Q: What is the target, and where does the binder sit? The starting design is a 113-residue nanobody.

Target sequence: MNQVFRKHGAPGLYHDIGPSISHKAWIVSIYLEYKTYSEIARTTRHSTTSIKRYIMDFARVVLCIQKGLSLTETAHIAGISERLAREYAGLYLRYNTPEHAERLQDLITKASRNVAGQEQKGGLAVS

Starting nanobody: QVQLQESGGGLVQAGGSLRLSCAASGNTDSIEIMGWYRQAPGKEREFVAAITREGHTAYADSVKGRFTISRDNAKNTVYLQMNSLKPEDTAVYYCASDLGSYWGQGTQVTVSS

Co-folded model of the target and the binder:
């Protein structure tokens, strides 16, 4: 219970996150609670560029889970460690509720578009 | 380090029910997420359902409302209750820990029309 109440507190204490959640997973959880990028940046002292990257990595993990990919495949596709991919999977299951459905679907949709766009750009890229 | 053993598969008529079980043994204290995946012949493996140690769940859209995942942490066992089964649910069902860190051997579910 104390960990939930500290989401909005002083995030500078990495060891206070505990073994089940990293600072990246903590940032994603704040986003899933419908905070804006600006609010998250102020609270966590991370740039909006980093926050957007963490959120997109999370969305890619969700897409991989929905497609039935293994943890190793998921981590590789998302470009993150297996430990972080597992943490993101836990967040997905925790926030897969009616209250959070709108935000989850929005980020999944955005991640699907980015994968499609990258495939098109990859076919036309400098190489 | 972790072994997963599925049971409960079989042949069932459409509209019927089956309950799958997966018992975990070995170094089970580290398992955060237990789940089920399935693979039909000629198709890629797909996600079915997962559950955290705390009881949070997720389901594939194709099974939502018909399948229920549950977990007994004391027995290190996860269950998949499958109701209103359809021929398209026919597949080998695999238990997985932490999204596939460890996999069971699979159990066949066949739904006849």
């Amino acid at each position: 219970m104390n960990q939930v109440f500290r989401k909005h507190g002083a995030p500078g204490l990495y060891h206070d996150i505990g073994p089940s959640i990293s600072h990246k997973a903590w940032i994603v959880s704040i986003y899933l609670e419908y905070k804006t990028y600006s609010e998250i940046a102020r609270t966590t002292r991370h740039s909006t560029t980093s926050i957007k990257r963490y959120i997109m990595d999370f969305a890619r993990v969700v897409l991989c889970i929905q497609k039935g990919l293994s943890l190793t495949e998921t981590a590789h596709i998302a470009g993150i460690s297996e430990r972080l991919a597992r943490e993101y999977a836990g967040l997905y299951l925790r926030y897969n509720t009616p209250e959070h459905a709108e935000r989850l679907q929005d980020l999944i949709t955005k991640a699907s578009r980015n994968v499609a766009g990258q495939e098109q750009k990859g076919g036309l890229a400098v190489s | 380090q972790v072994q997963l053993q599925e049971s409960g598969g079989g042949l069932v008529q459409a509209g019927g029910s089956l309950r799958l079980s997966c018992a975990a043994s070995g170094n089970t204290d580290s398992i955060e997420i237990m789940g089920w995946y399935r693979q039909a012949p000629g198709k890629e493996r797909e996600f079915v359902a997962a559950i955290t140690r705390e009881g949070h769940t997720a389901y594939a859209d194709s099974v939502k409302g018909r399948f229920t995942i549950s977990r007994d942490n004391a027995k290190n066992t996860v269950y998949l209750q499958m109701n209103s089964l359809k021929p398209e649910d026919t597949a080998v069902y695999y238990c997985a820990s932490d999204l596939g860190s460890y996999w069971g051997q699979g159990t066949q579910v066949t739904v006849s029309s």

A: The target is a DUF1670 domain-containing protein from Bacillota. Its site is mostly helical and lies between Ile65 and Asn96, with a short loop at Gly68 to Ser70. All the structures and binding effects here are computed predictions, and none is measured. Numbering is sequential along each chain, without an antibody scheme.

Q: What forms the starting interface?

A: In the binder's CDR3 loop, Asp98 pairs with target Arg86, and Leu99 rests against target Ile65, Leu71 and Ala89. Ile33 in CDR1 also meets that alanine. In CDR2, Ala50, Thr52, His56 and Ala58 surround target Leu93. The framework residues Tyr37, Arg45 and Phe47 meet the target's short loop and its flanking helices. Each variant is compared with its parent, the best design so far.

Q: Assess whether changing binder Asp98 to Tyr damages binding.

A: It does; predicted binding suffers badly. Asp98 lies against target Arg86 and forms a salt bridge with it. Tyrosine replaces that negative charge with a bulky neutral ring. The variant has no reliable modelled position, so blaming the lost charge pair is an inference.

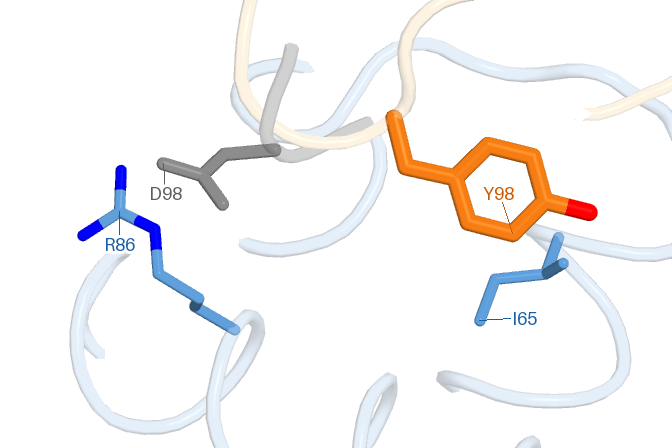
Binder Asp98 to Tyr near target Ile65 and Arg86, with the old side chain gray, the new one orange and target residues blue. Throughout, dashed lines are the polar contacts of just the one model drawn; a bond that most other predictions lack is treated as absent in the text.

Q: Classify the Asp98 to Ala variant as affinity-enhancing, affinity-reducing or neutral.

A: Affinity-reducing in the prediction, though less so than tyrosine. Its placement is uncertain too. Alanine adds no bulk, which suggests that losing the carboxylate beside target Arg86 is costly in itself.

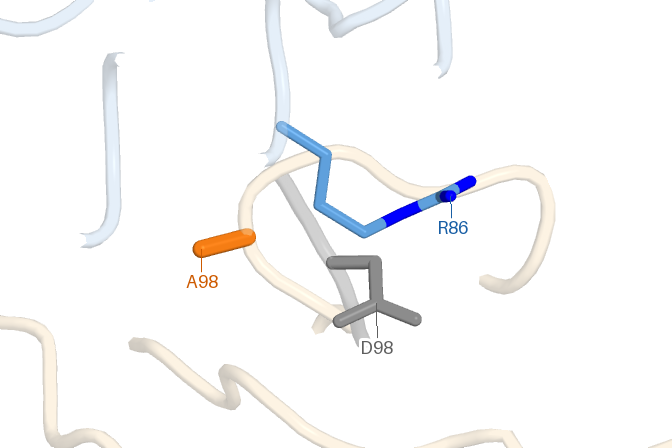
Binder Asp98 to Ala, overlaid on the parent's pose, beside target Arg86.

Q: Gain, loss or no change from binder Ala50 to Gly?

A: Essentially no predicted change, so the parent stays. Removing the methyl group leaves only a faint contact with target Leu93, and binder Arg45 loses its salt bridge to target Glu73. Neither interaction appears decisive here.

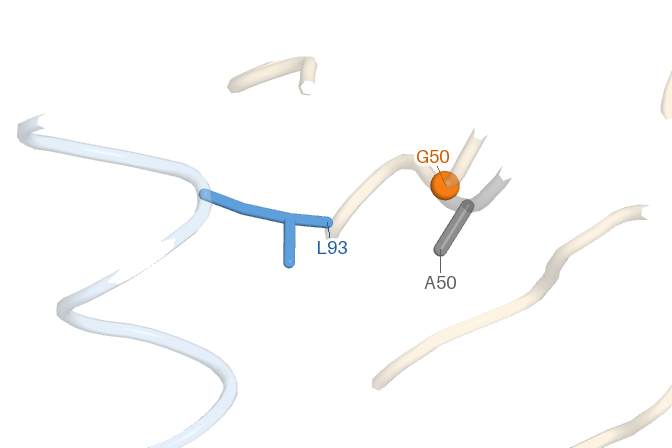
Binder Ala50 to Gly beside target Leu93.

Q: Does Ala58 to Lys hurt the nanobody's binding?

A: Yes, it is predicted to hurt greatly. Ala58 fits against target Tyr92 and Leu93. A long, charged side chain probably suits that largely nonpolar spot poorly, although there is no dependable model of where the lysine goes.

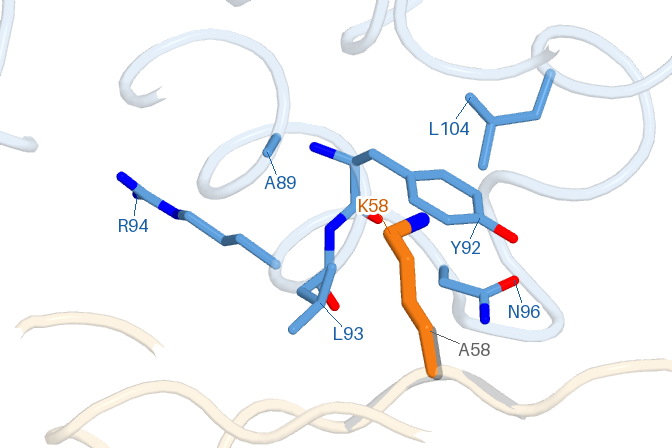
Binder Ala58 to Lys, overlaid on the parent's pose, near target residues including Tyr92, Leu93 and Asn96.

Q: How would you characterise the impact of binder Ser101 to Asn on the bound state?

A: The bound state is predicted to be destabilised. Ser101 only grazes target Leu71 and Arg86, and the variant with the larger, neutral amide cannot be placed with confidence. The contacts don't explain this loss.

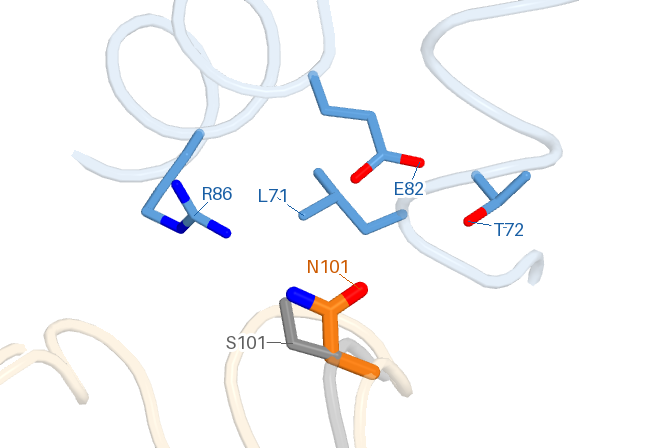
Binder Ser101 to Asn near target Leu71, Thr72, Glu82 and Arg86.

Q: Assess whether binder Ala50 to Asp, together with Ile51 to Thr, damages binding.

A: It does; computed binding falls sharply, and the binding geometry is uncertain. In the parent, Ala50 touches target Leu93 while Ile51 hardly reaches it. A charge beside leucine could be unfavorable, or threonine could weaken the support for CDR2. The two effects cannot be separated.

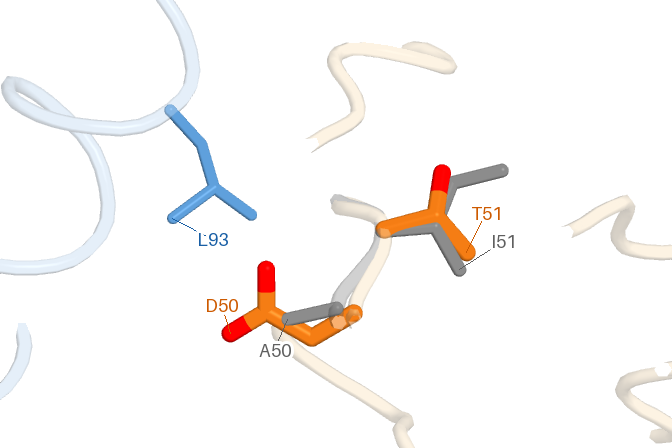
Binder Ala50 to Asp and Ile51 to Thr, overlaid on the parent's pose, with target Leu93.

Q: How would you classify the effect of binder Leu99 to Gly on affinity?

A: Affinity-reducing, as modelled. Leu99 nestles among target Ile65, Leu71 and Ala89, and its backbone hydrogen-bonds to that of Leu71. The variant's contacts are unresolved, but glycine presumably leaves this hydrophobic patch uncovered and loosens the loop.

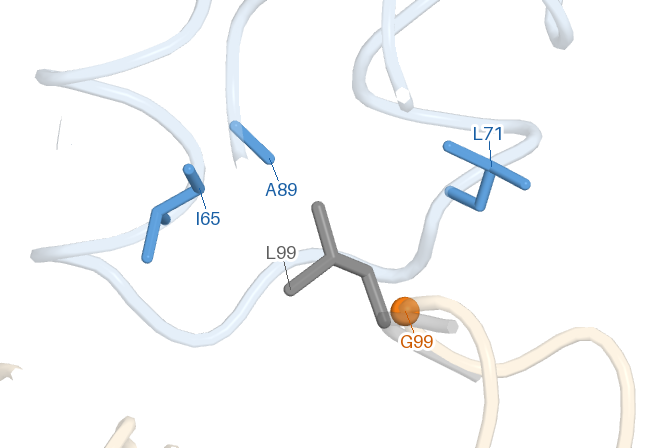
Binder Leu99 to Gly, overlaid on the parent's pose, with target Ile65, Leu71 and Ala89.

Q: Gain, loss or no change from binder Asp98 to Trp?

A: A predicted loss, with no trustworthy placement. Like alanine and tyrosine, tryptophan cannot form the salt bridge to target Arg86. It is larger than tyrosine yet costs less, so the missing charge is a likelier common cause than size.

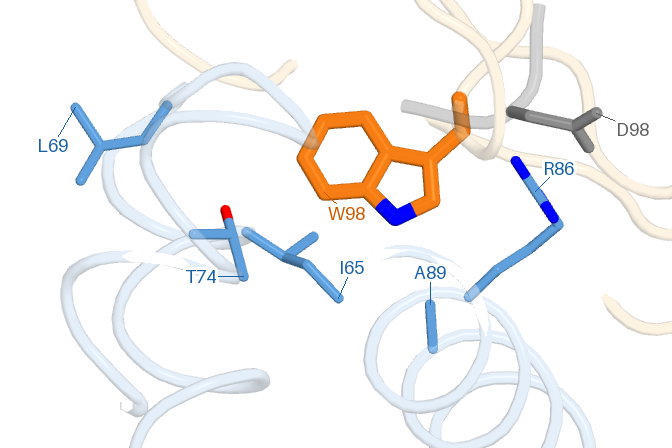
Binder Asp98 to Trp, overlaid on the parent's pose, near target residues including Ile65, Arg86 and Ala89.

Q: Does binder Ala58 to Pro hurt binding?

A: Yes, predicted binding is far weaker. Whether the contacts with target Tyr92 and Leu93 survive is unclear. Proline is nonpolar, but its ring takes more room, restricts the backbone and removes an amide hydrogen, any of which might spoil alanine's close fit.

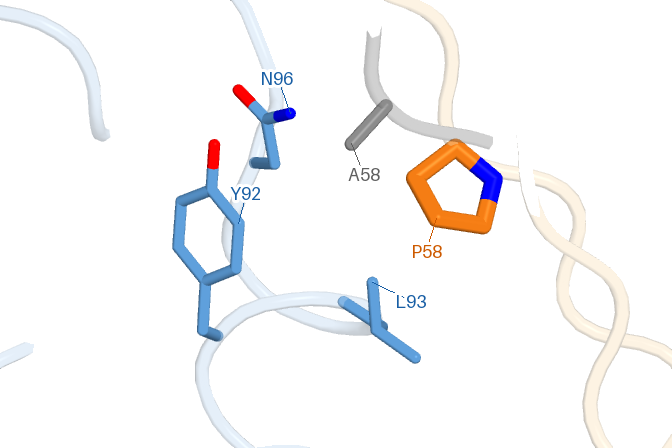
Binder Ala58 to Pro near target Tyr92, Leu93 and Asn96.

Q: What does binder Thr57 to Ser do to the bound state?

A: It is predicted to stabilise it, and this variant becomes the parent. Both residues only brush target Leu93 and Asn96, and binder Arg45 loses its hydrogen bond to the backbone of target Gly68. The contacts therefore don't account for the gain.

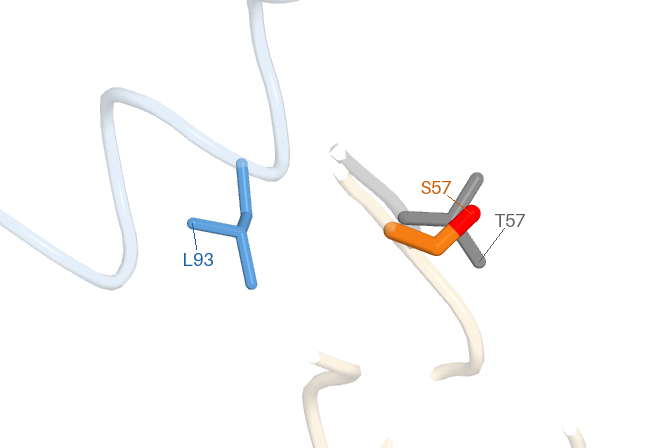
Binder Thr57 to Ser near target Leu93.

Q: Assess whether binder Ser101 to Glu damages binding.

A: It doesn't; predicted binding improves, and Glu101 is carried forward. Where serine scarcely reaches target Arg86, glutamate forms a salt bridge with it. Binder Arg45 also regains its hydrogen bond to target Gly68. Since the shorter, neutral asparagine fares worse than serine, reach and negative charge together probably explain the benefit.

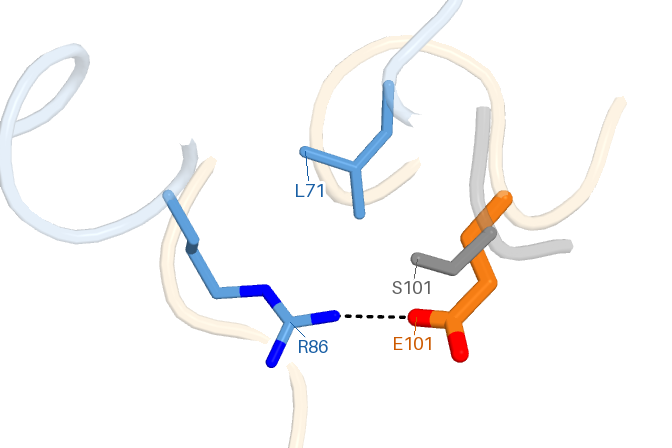
Binder Ser101 to Glu with target Leu71 and Arg86.

Q: Is binder Ser57 to His affinity-enhancing, affinity-reducing or neutral?

A: Neutral in the prediction, so the parent keeps serine. In this parent, the Ser57 backbone hydrogen-bonds to target Asn96, whereas histidine only skims that residue and target Leu93. Binder Ile33 gains contact with Leu93 as binder Ala58 loses it, so the changes may cancel out.

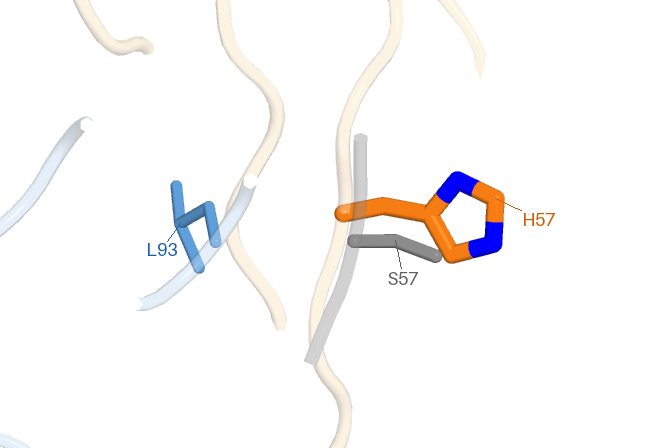
Binder Ser57 to His near target Leu93.

Q: Gain, loss or no change from binder Leu99 to Ile?

A: A predicted gain, and Ile99 joins the parent. It keeps the contacts with target Ile65 and Ala89 and the backbone hydrogen bond to target Leu71, but no longer packs against that leucine. Binder Glu101 now does, and binder Trp103 meets target Ser70. Branching closer to the backbone may seat the loop better while preserving the hydrophobic bulk that glycine lacks.

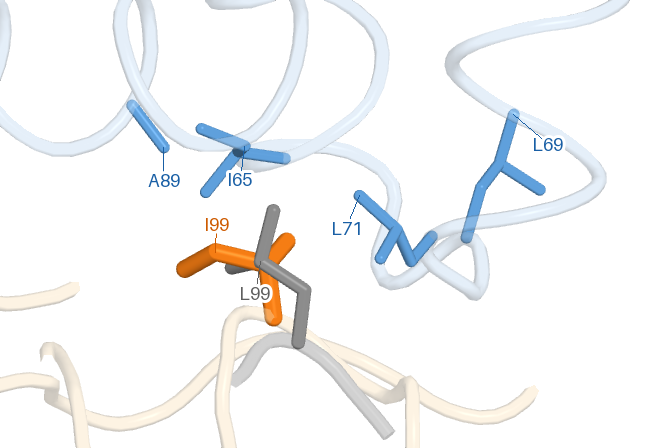
Binder Leu99 to Ile among target Ile65, Leu69, Leu71 and Ala89.

Q: Does combining Ala50 to Leu with Ser57 to His hurt the nanobody's binding?

A: No, it is predicted to help, and both substitutions are kept. Leu50 presses against target Leu93, which alanine hardly reaches in this parent, and the His57 backbone hydrogen-bonds to target Asn96. Binder Ile33 also gains contact with Leu93, and binder Ile99 with target Leu71 and Thr74. Fuller hydrophobic packing is a plausible reason. His57 alone is neutral in an earlier parent, but Leu50 is never tried alone, so the credit belongs to the pair.

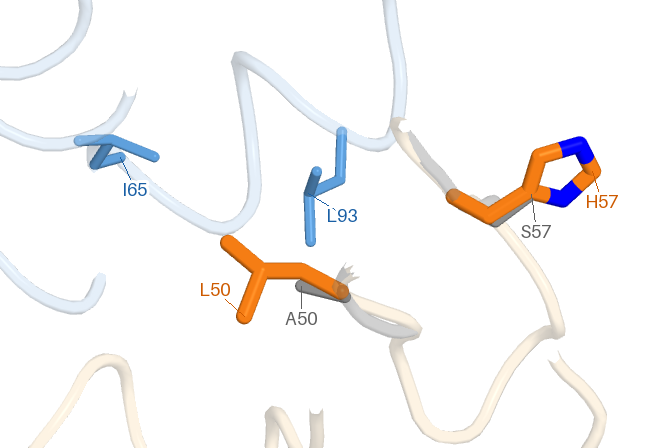
Binder Ala50 to Leu and Ser57 to His with target Ile65 and Leu93.

Q: How would you characterise the impact of binder Ile33 to Gln?

A: The modelled bound state is destabilised. Isoleucine lies against target Ala89 and Leu93, and glutamine trades those contacts for a hydrogen bond to the backbone of target Arg86. That bond apparently fails to repay the lost packing and the cost of taking an amide out of water.

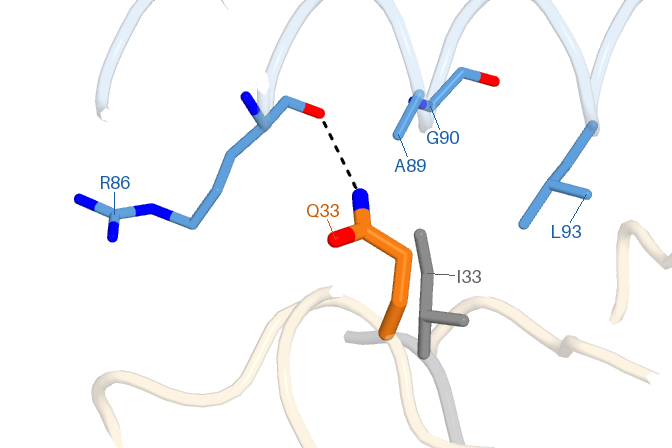
Binder Ile33 to Gln near target Arg86, Ala89, Gly90 and Leu93.

Q: Assess whether binder Gly100 to Asp damages binding.

A: It does; predicted binding suffers severely. Glycine lightly touches target Ser70 and Leu71, while aspartate sits against both and hydrogen-bonds to the Leu71 backbone. However, binder Ile99 loses its own backbone bond to Leu71 and its contact with target Ile65, and binder Arg45 loses its bond to target Gly68. The added side chain seems to displace more valuable interactions than it makes.

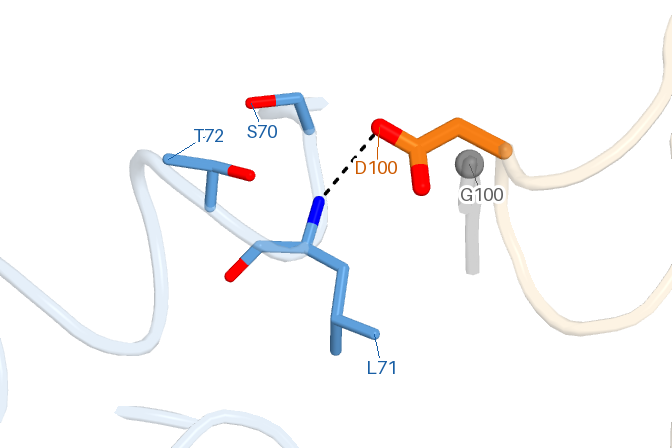
Binder Gly100 to Asp beside target Ser70, Leu71 and Thr72.

Q: How would you classify binder Ala58 to Tyr?

A: Strongly affinity-reducing, by prediction. Ala58 sits against target Tyr92 in this parent, and no convincing arrangement emerges for the variant. With lysine, proline and tyrosine all faring badly despite their different chemistry, limited space is the simplest inference.

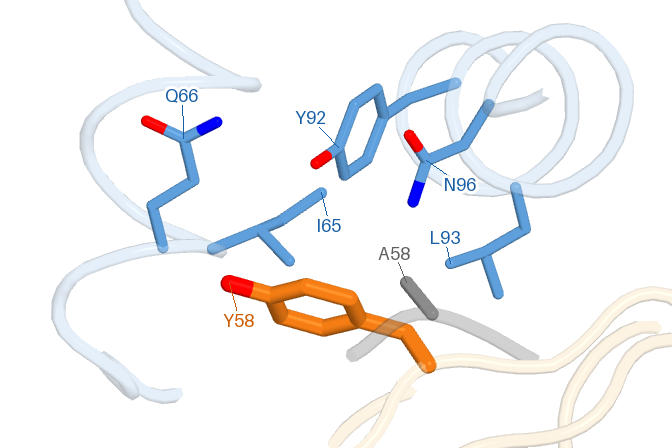
Binder Ala58 to Tyr near target Ile65, Gln66, Tyr92, Leu93 and Asn96.

Q: Gain, loss or no change from binder Gly100 to Glu?

A: A large predicted loss. The nanobody adopts a different pose, in which Glu100 contacts target Leu63 and forms a salt bridge with target Lys67, instead of lying near target Ser70 and Leu71. As with aspartate, the parent's arrangement seems unable to accommodate an acidic side chain here.

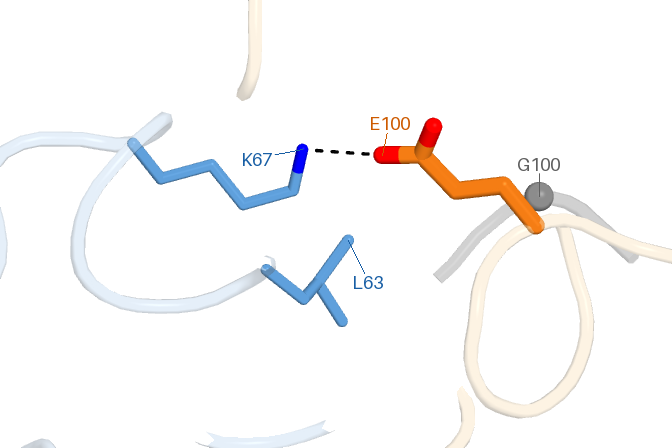
Binder Gly100 to Glu, with the parent overlaid on the new pose, near target Leu63 and Lys67.

Q: Which design is best overall?

A: The one carrying Ala50 to Leu, Thr57 to His by way of serine, Leu99 to Ile and Ser101 to Glu. It is predicted to bind far better than the starting nanobody, and its interface is modelled with confidence.

Final sequence: QVQLQESGGGLVQAGGSLRLSCAASGNTDSIEIMGWYRQAPGKEREFVALITREGHHAYADSVKGRFTISRDNAKNTVYLQMNSLKPEDTAVYYCASDIGEYWGQGTQVTVSS

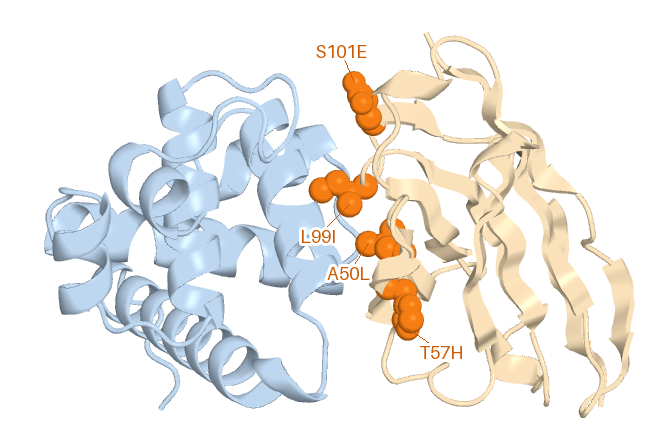
The whole final complex, with the target pale blue, the binder pale orange and the side chains that differ from the start as orange spheres.

Q: So what does this target want from a binder?

A: The predictions favor hydrophobic side chains over its nonpolar surface: binder Ile99 against target Ile65, Leu71, Thr74 and Ala89, binder Ile33 against target Ala89 and Leu93, and binder Leu50, introduced alongside His57, against that same Leu93. They also favor acidic residues at binder positions 98 and 101, beside target Arg86. In the final model, Glu101 makes the salt bridge despite the nearby negative charge of target Glu82, while Asp98 stays in contact with the arginine. Hydrogen bonds from the binder's backbone at positions 99 and 57 reach target Leu71 and Asn96, respectively.

Small residues are favored at binder Ala58 and Gly100. The predictions argue against enlarging position 58, placing an acid at 100, removing the charge at 98, stripping the side chain from 99 or making 33 polar. A new hydrogen bond or salt bridge appears to be a poor trade when it costs the existing hydrophobic fit.